Client: The site I'm asking about features a phenylalanine on a helix, with two arginines close by. It belongs to the HTH La-type RNA-binding domain-containing protein from Emiliania huxleyi.

The target sequence: MAEAASDSSLAPPAELVSQLGFYFSDSNLRRDRFLIRLTGADGTGAVPIETLATFNRVAAHTQDVGVIVAALRQAPGLVVSDDEQSVRRVSPLP

The starting nanobody: QVQLQESGGGLVQAGGSLRLSCAASGRTSNIVIWGWFRQAPGKEREFVATVVVSVDIIVYADFVKGRFTLSRDNAKNMVYLQMNSLKPEDTAVYYCGAVTRVLRGGRRSVEFYWGQGTQVTVSS

The predicted pose of the binder on its target:
């Protein structure tokens, strides 16, 4: 195990932060048939973080859910739940 | 930690129906996503229908267009795919797939499992 990739206190890969932010972006989310089913039409429903781990572009970075949580916390406009099980948009889709 | 076994494939005429079954065994309480994927010759494996277990939301690929229905029997650890109005382009090997939560070195992680696949052939 690479030590740099194992600790949620370490900076997550910048590309992962960007990818996660993109999934929930105004332009992408309204066209993502899978994610929109989870968030609902206005985009504010909570998405299980373990579901995001199944996405190919996320899995290419890591299968460590703690790293995904750390990346979500750095992505603007997203809120990770207190129990670290889900994430949602702060604002509805325009 | 999870084993998946598909059944129910076969040869059917266009417009016909088939029901696929997938039995899961092992540490099935850890499954977070469970469902069906397919792969036609010369093509990449593609998502067909899955359930996101924690929220009990079923998601279908666009090409399904209401023709397929995913269902579960939690007591038997089974997931099913009812396939109606089958078309020749539905011909593929259908795989049951699951993603589980696991711990690796004490850290939350996920792991992917696939069944052996079941052939579905739709003749015109």
């Amino acid at each position: 195990m690479a030590e740099a990739a194992s600790d949620s206190s370490l900076a997550p890969p910048a590309e992962l932060v960007s990818q996660l932010g993109f999934y929930f972006s105004d332009s992408n989310l309204r066209r993502d048939r899978f994610l929109i089913r989870l968030t609902g039409a206005d985009g504010t429903g909570a998405v299980p973080i373990e579901t995001l781990a199944t996405f190919n572009r996320v899995a290419a970075h890591t299968q460590d859910v703690g790293v995904i949580v750390a990346a979500l916390r750095q992505a603007p406009g997203l809120v990770v739940s207190d129990d670290e099980q889900s994430v949602r948009r702060v604002s509805p889709l325009p | 930690q999870v084993q998946l076994q598909e059944s129910g494939g076969g040869l059917v005429q266009a417009g016909g129906s088939l029901r696929l079954s997938c039995a899961a065994s092992g540490r099935t309480s850890n499954i977070v996503i469970w469902g069906w994927f397919r792969q036609a010759p010369g093509k990449e494996r593609e998502f067909v229908a899955t359930v996101v277990v924690s929220v009990d939301i079923i998601v279908y690929a666009d090409f399904v267009k209401g023709r397929f229905t995913l269902s579960r029997d939690n007591a038997k650890n089974m997931v099913y795919l009812q396939m109606n109005s089958l078309k020749p382009e539905d011909t593929a090997v259908y795989y049951c797939g699951a993603v589980t939560r696991v711990l690796r070195g004490g850290r939350r992680s996920v792991e992917f499992y696939w069944g052996q696949g079941t052939q579905v052939t739709v003749s015109s």

Consultant: That is target F34, which meets binder F47 and V59. The nanobody's CDR2 lies against target R37 and L38, while CDR3 reaches E50, T54 and Q63 through V65. Numbering is sequential along each chain, not an antibody scheme. All structures and outcomes here are computed rather than measured.

Client: Is the nanobody predicted to bind better with F112Y?

Consultant: No, far worse. Binder F112, in CDR3, rests against target T54 and Q63. The added hydroxyl may be hard to accommodate, but the variant has no reliable pose to show why.

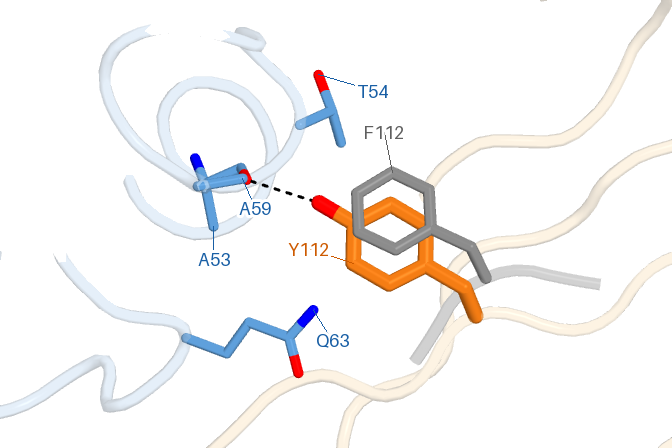
F112Y near target A53, T54 and Q63, with the old side chain gray, the new one orange and target residues blue. Dashes in these pictures mark polar contacts in a single prediction; the text follows the consensus of the predictions, so the two can differ.

Client: If V59W were the only change, would binding stay the same?

Consultant: No, it is predicted to fall sharply. Binder V59, in CDR2, sits against target F34 and R37. Tryptophan is plausibly too bulky there, though its placement is uncertain.

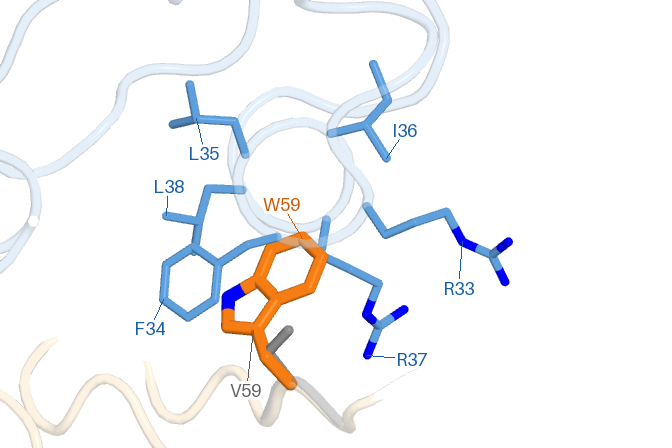
V59W laid onto the earlier design's pose, beside target F34, R37 and L38.

Client: Is R108F predicted to be the better binder?

Consultant: No, much worse. Binder R108, in CDR3, lies against target V65, pairs backbones with it and hydrogen-bonds to the backbone of target E84. No dependable pose emerges, but a phenylalanine side chain cannot donate that last bond.

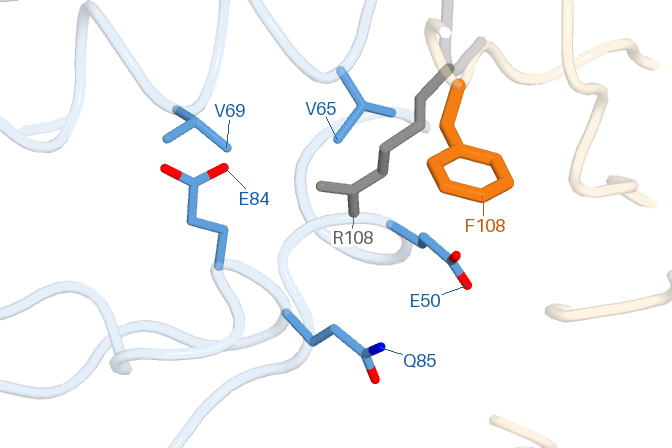
R108F with target E50, V65, E84 and Q85.

Client: Is R104S+F112L a gain, a loss or neutral?

Consultant: A large predicted loss. In CDR3, R104 only grazes target Q63, whereas F112 presses on target T54 and Q63. That makes the missing ring a suspect, but the mutations aren't separated and the new contacts are uncertain.

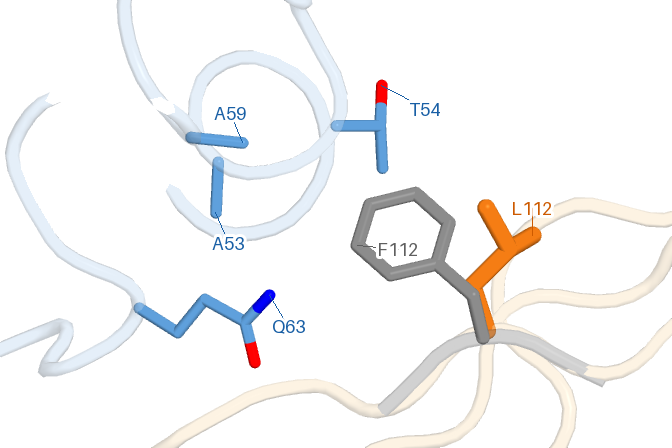
F112L with target A53, T54 and Q63.

Client: If we make R107E+R108W, do we lose affinity?

Consultant: Yes, predicted affinity falls steeply. Binder R107, in CDR3, forms a salt bridge with target D64, which glutamate would be expected to repel. Tryptophan also replaces the arginine reaching target E84. Either could hurt, and there is no trustworthy pose to consult.

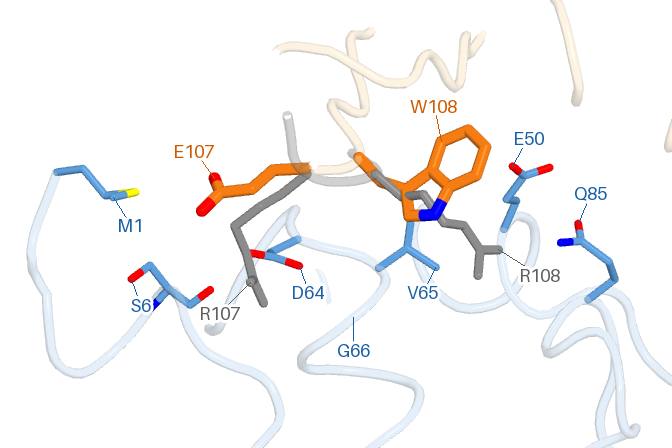
R107E+R108W laid onto the earlier design's pose, near target E50, D64 and V65.

Client: What should we expect from V55I+I58T?

Consultant: Likely improved binding, so both CDR2 mutations enter the baseline, our best design so far. Binder V55 hardly reaches target L38 and P48, while the longer isoleucine settles against P48. Binder position 58 goes from a backbone hydrogen bond with target R37 to a faint contact. The added nonpolar packing may explain the gain, but neither mutation is tried alone.

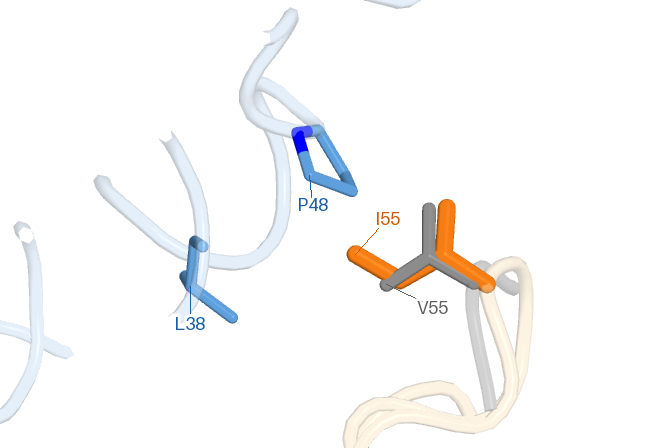
V55I with target L38 and P48.

Client: Does I57T improve on that baseline?

Consultant: No, predicted binding is far worse. Binder I57, in CDR2, nestles against target R37 and L38. Smaller, more polar threonine probably covers their hydrocarbon portions poorly, although the variant can't be placed reliably.

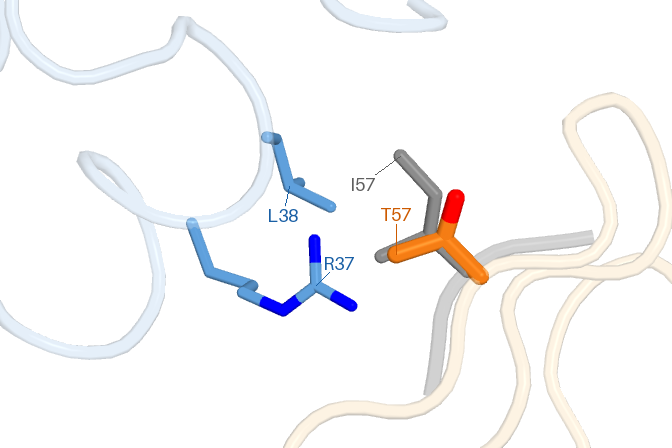
I57T laid onto the earlier design's pose, beside target R37 and L38.

Client: Would binding hold steady with R108N alone?

Consultant: No, a large decrease is predicted. Asparagine keeps the packing and backbone pairing with target V65. It loses the bond to target E84 and a salt bridge that R108 makes with target E50 in this baseline, and binder V110 also comes off E50. Arginine's reach and charge appear to matter.

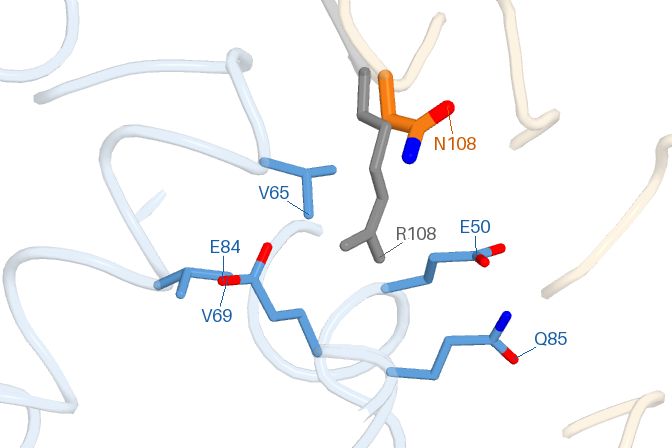
R108N with target E50, V65 and E84.

Client: Does V110N come out as the better binder?

Consultant: No, it is predicted to be far worse. Binder V110, in CDR3, fits among target E50, A53 and Q63 and pairs backbones with Q63. Burying a polar amide there may be costly, but the variant's pose is unresolved.

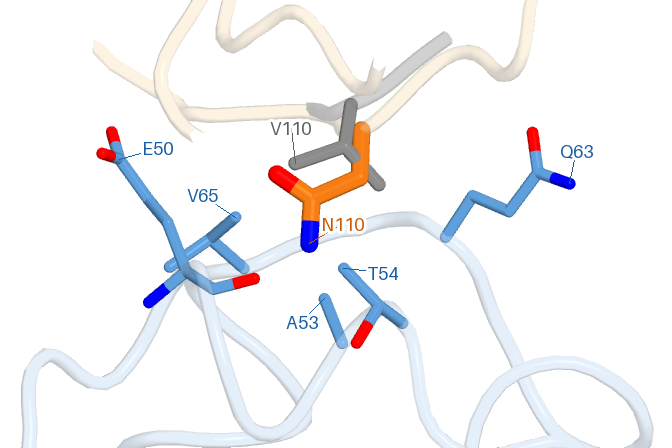
V110N laid onto the earlier design's pose, among target E50, A53 and Q63.

Client: How would you label S109L: gain, loss or neutral?

Consultant: A predicted gain, and it joins the baseline. Binder S109, in CDR3, only skims target Q63, D64 and V65, whereas leucine lies against D64. The added surface seems to outweigh two contacts that lapse: binder V110 with target E50, and binder F112 with target Q63.

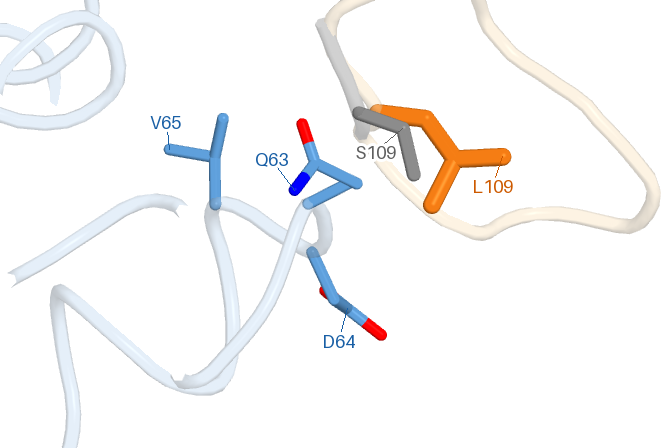
S109L with target Q63, D64 and V65.

Client: Does I57F cost us affinity?

Consultant: Yes, modelled affinity drops greatly. Phenylalanine still meets target R37 and L38, and binder F112 regains target Q63, so the contacts don't explain it. Taken with I57T, it suggests that isoleucine's shape matters as well as its hydrophobicity.

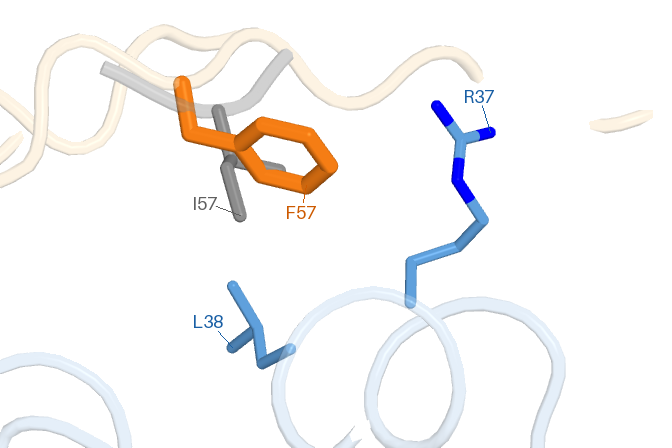
I57F with target R37 and L38.

Client: What is the expected outcome of R101K?

Consultant: Likely comparable to the baseline, which keeps arginine. Binder R101, in CDR3, leans on target E50 and forms a salt bridge with it. Lysine scarcely reaches E50, while binder V110 regains contact there. This bridge seems dispensable, at least with a positive charge retained.

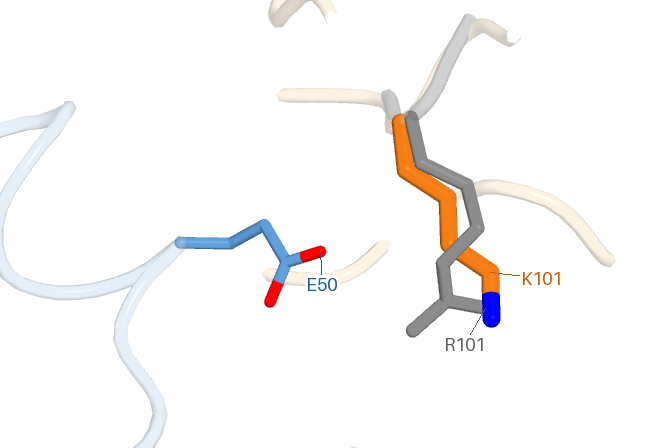
R101K with target E50.

Client: Is binding any better with R107I?

Consultant: No, it is predicted to be far worse. The salt bridge to target D64 gives way to a glancing contact. Binder V110 and F112 pick up target E50 and Q63 respectively, but that apparently cannot replace the charge pair.

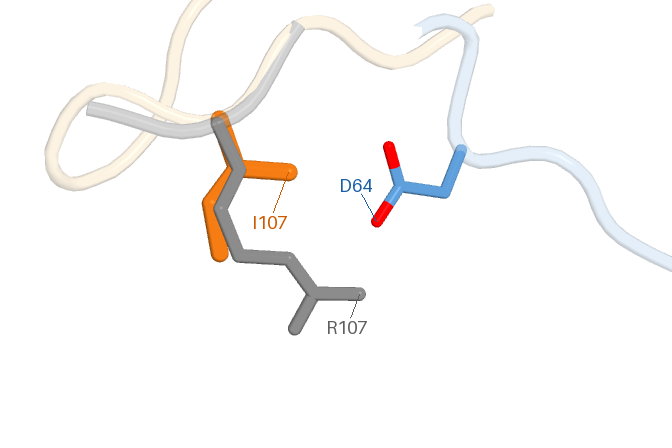
R107I with target D64.

Client: With I33M as the only difference, is binding unchanged?

Consultant: No, it is predicted to increase, and the mutation is carried forward. This CDR1 position touches target T51 and T54 before and after. Elsewhere, binder T50 now meets target F34, and binder V110 meets target E50. Flexible, unbranched methionine may let the surrounding surfaces fit more closely.

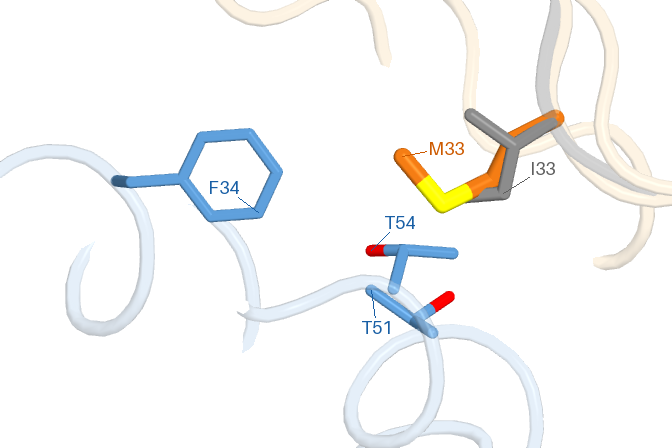
I33M with target F34, T51 and T54.

Client: On this baseline, is F112Y predicted to be the better binder?

Consultant: No, worse, though less severely than in its earlier trial. Tyrosine keeps the contact with target T54 and adds a hydrogen bond to the backbone of target A53. That bond may not repay the cost of taking the hydroxyl out of water.

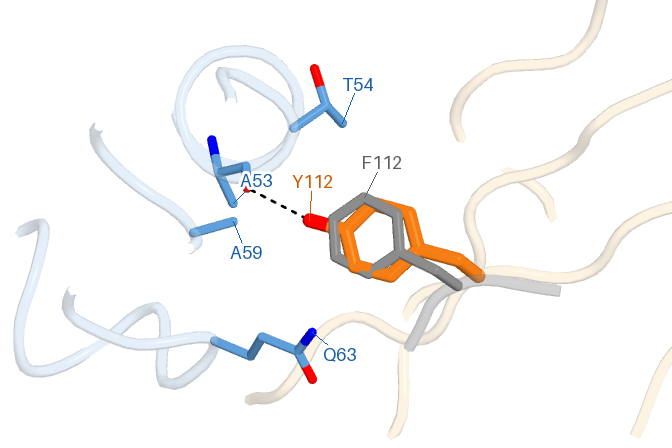
F112Y with target A53, T54, A59 and Q63.

Client: Gain, loss or neutral for V110I?

Consultant: Neutral in the prediction, so valine stays. Isoleucine keeps target E50 and A53 and adds T54, but gives up the packing and backbone bond with Q63. Binder V52 gains target L38, while binder M33 loses target T54. It looks like an even trade.

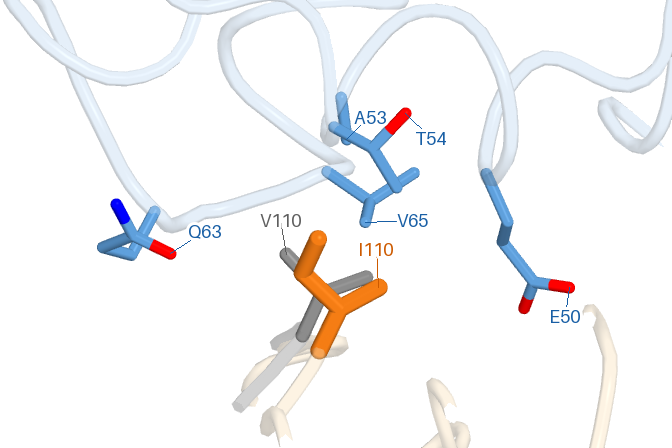
V110I with target E50, A53, T54 and Q63.

Client: Would we lose affinity with S54A?

Consultant: No, predicted affinity is kept, and the baseline stands. Either residue at this CDR2 position merely brushes target P48, so the hydroxyl probably contributes little. Binder V52 and I55 gain contact with target L38, without evident benefit.

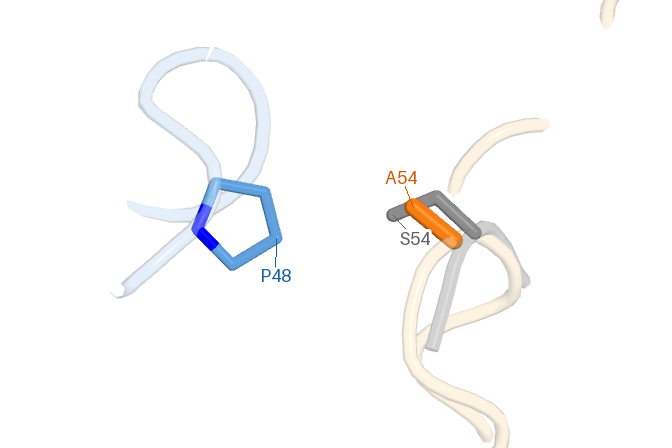
S54A with target P48.

Client: How is I55E+R107Y expected to compare with the baseline?

Consultant: Likely much impaired. Glutamate still rests on target P48, but tyrosine forfeits the salt bridge with target D64. Packing shifts around target F34 and L38, and binder V59 and V110 lose target R37 and E50 respectively. R107I points to the missing bridge as a cause, though I55E may contribute.

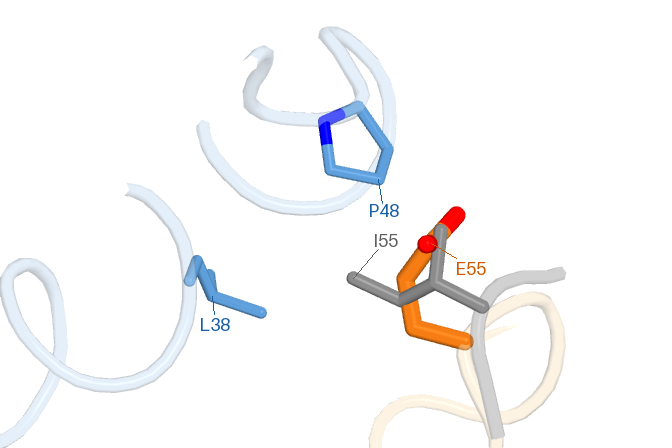
I55E with target L38 and P48.

Client: Which design is best overall?

Consultant: The one carrying I33M+V55I+I58T+S109L. It is predicted to bind far better than the start, with a confidently modelled interface.

Its sequence: QVQLQESGGGLVQAGGSLRLSCAASGRTSNIVMWGWFRQAPGKEREFVATVVVSIDITVYADFVKGRFTLSRDNAKNMVYLQMNSLKPEDTAVYYCGAVTRVLRGGRRLVEFYWGQGTQVTVSS

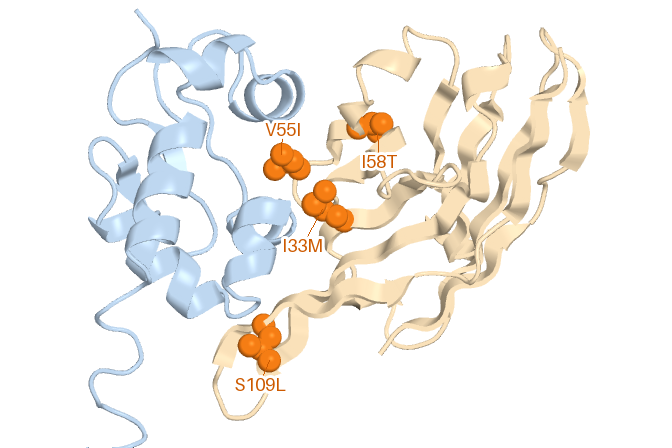
The final complex, with the target pale blue, the binder pale orange and side chains that differ from the start as orange spheres.

Client: What does this target want from a binder?

Consultant: The predictions favor closely fitted, mostly nonpolar side chains over target F34, R37, L38 and P48, supplied by binder F47, T50, V52, I55, I57 and V59. They also favor methionine at binder 33, against target T51 and T54. Binder D62 pairs with target R33, though no trial tests it.

In CDR3, they favor arginine at 107 for target D64 and at 108 for target E50 and E84, while 101 tolerates lysine. Alongside those charges, they favor leucine at 109, valine or isoleucine at 110, and phenylalanine at 112.

They argue against replacing binder R107 or R108, putting a small polar residue at 57 or 110, adding aromatic bulk at 57 or 59, or adding a hydroxyl at 112.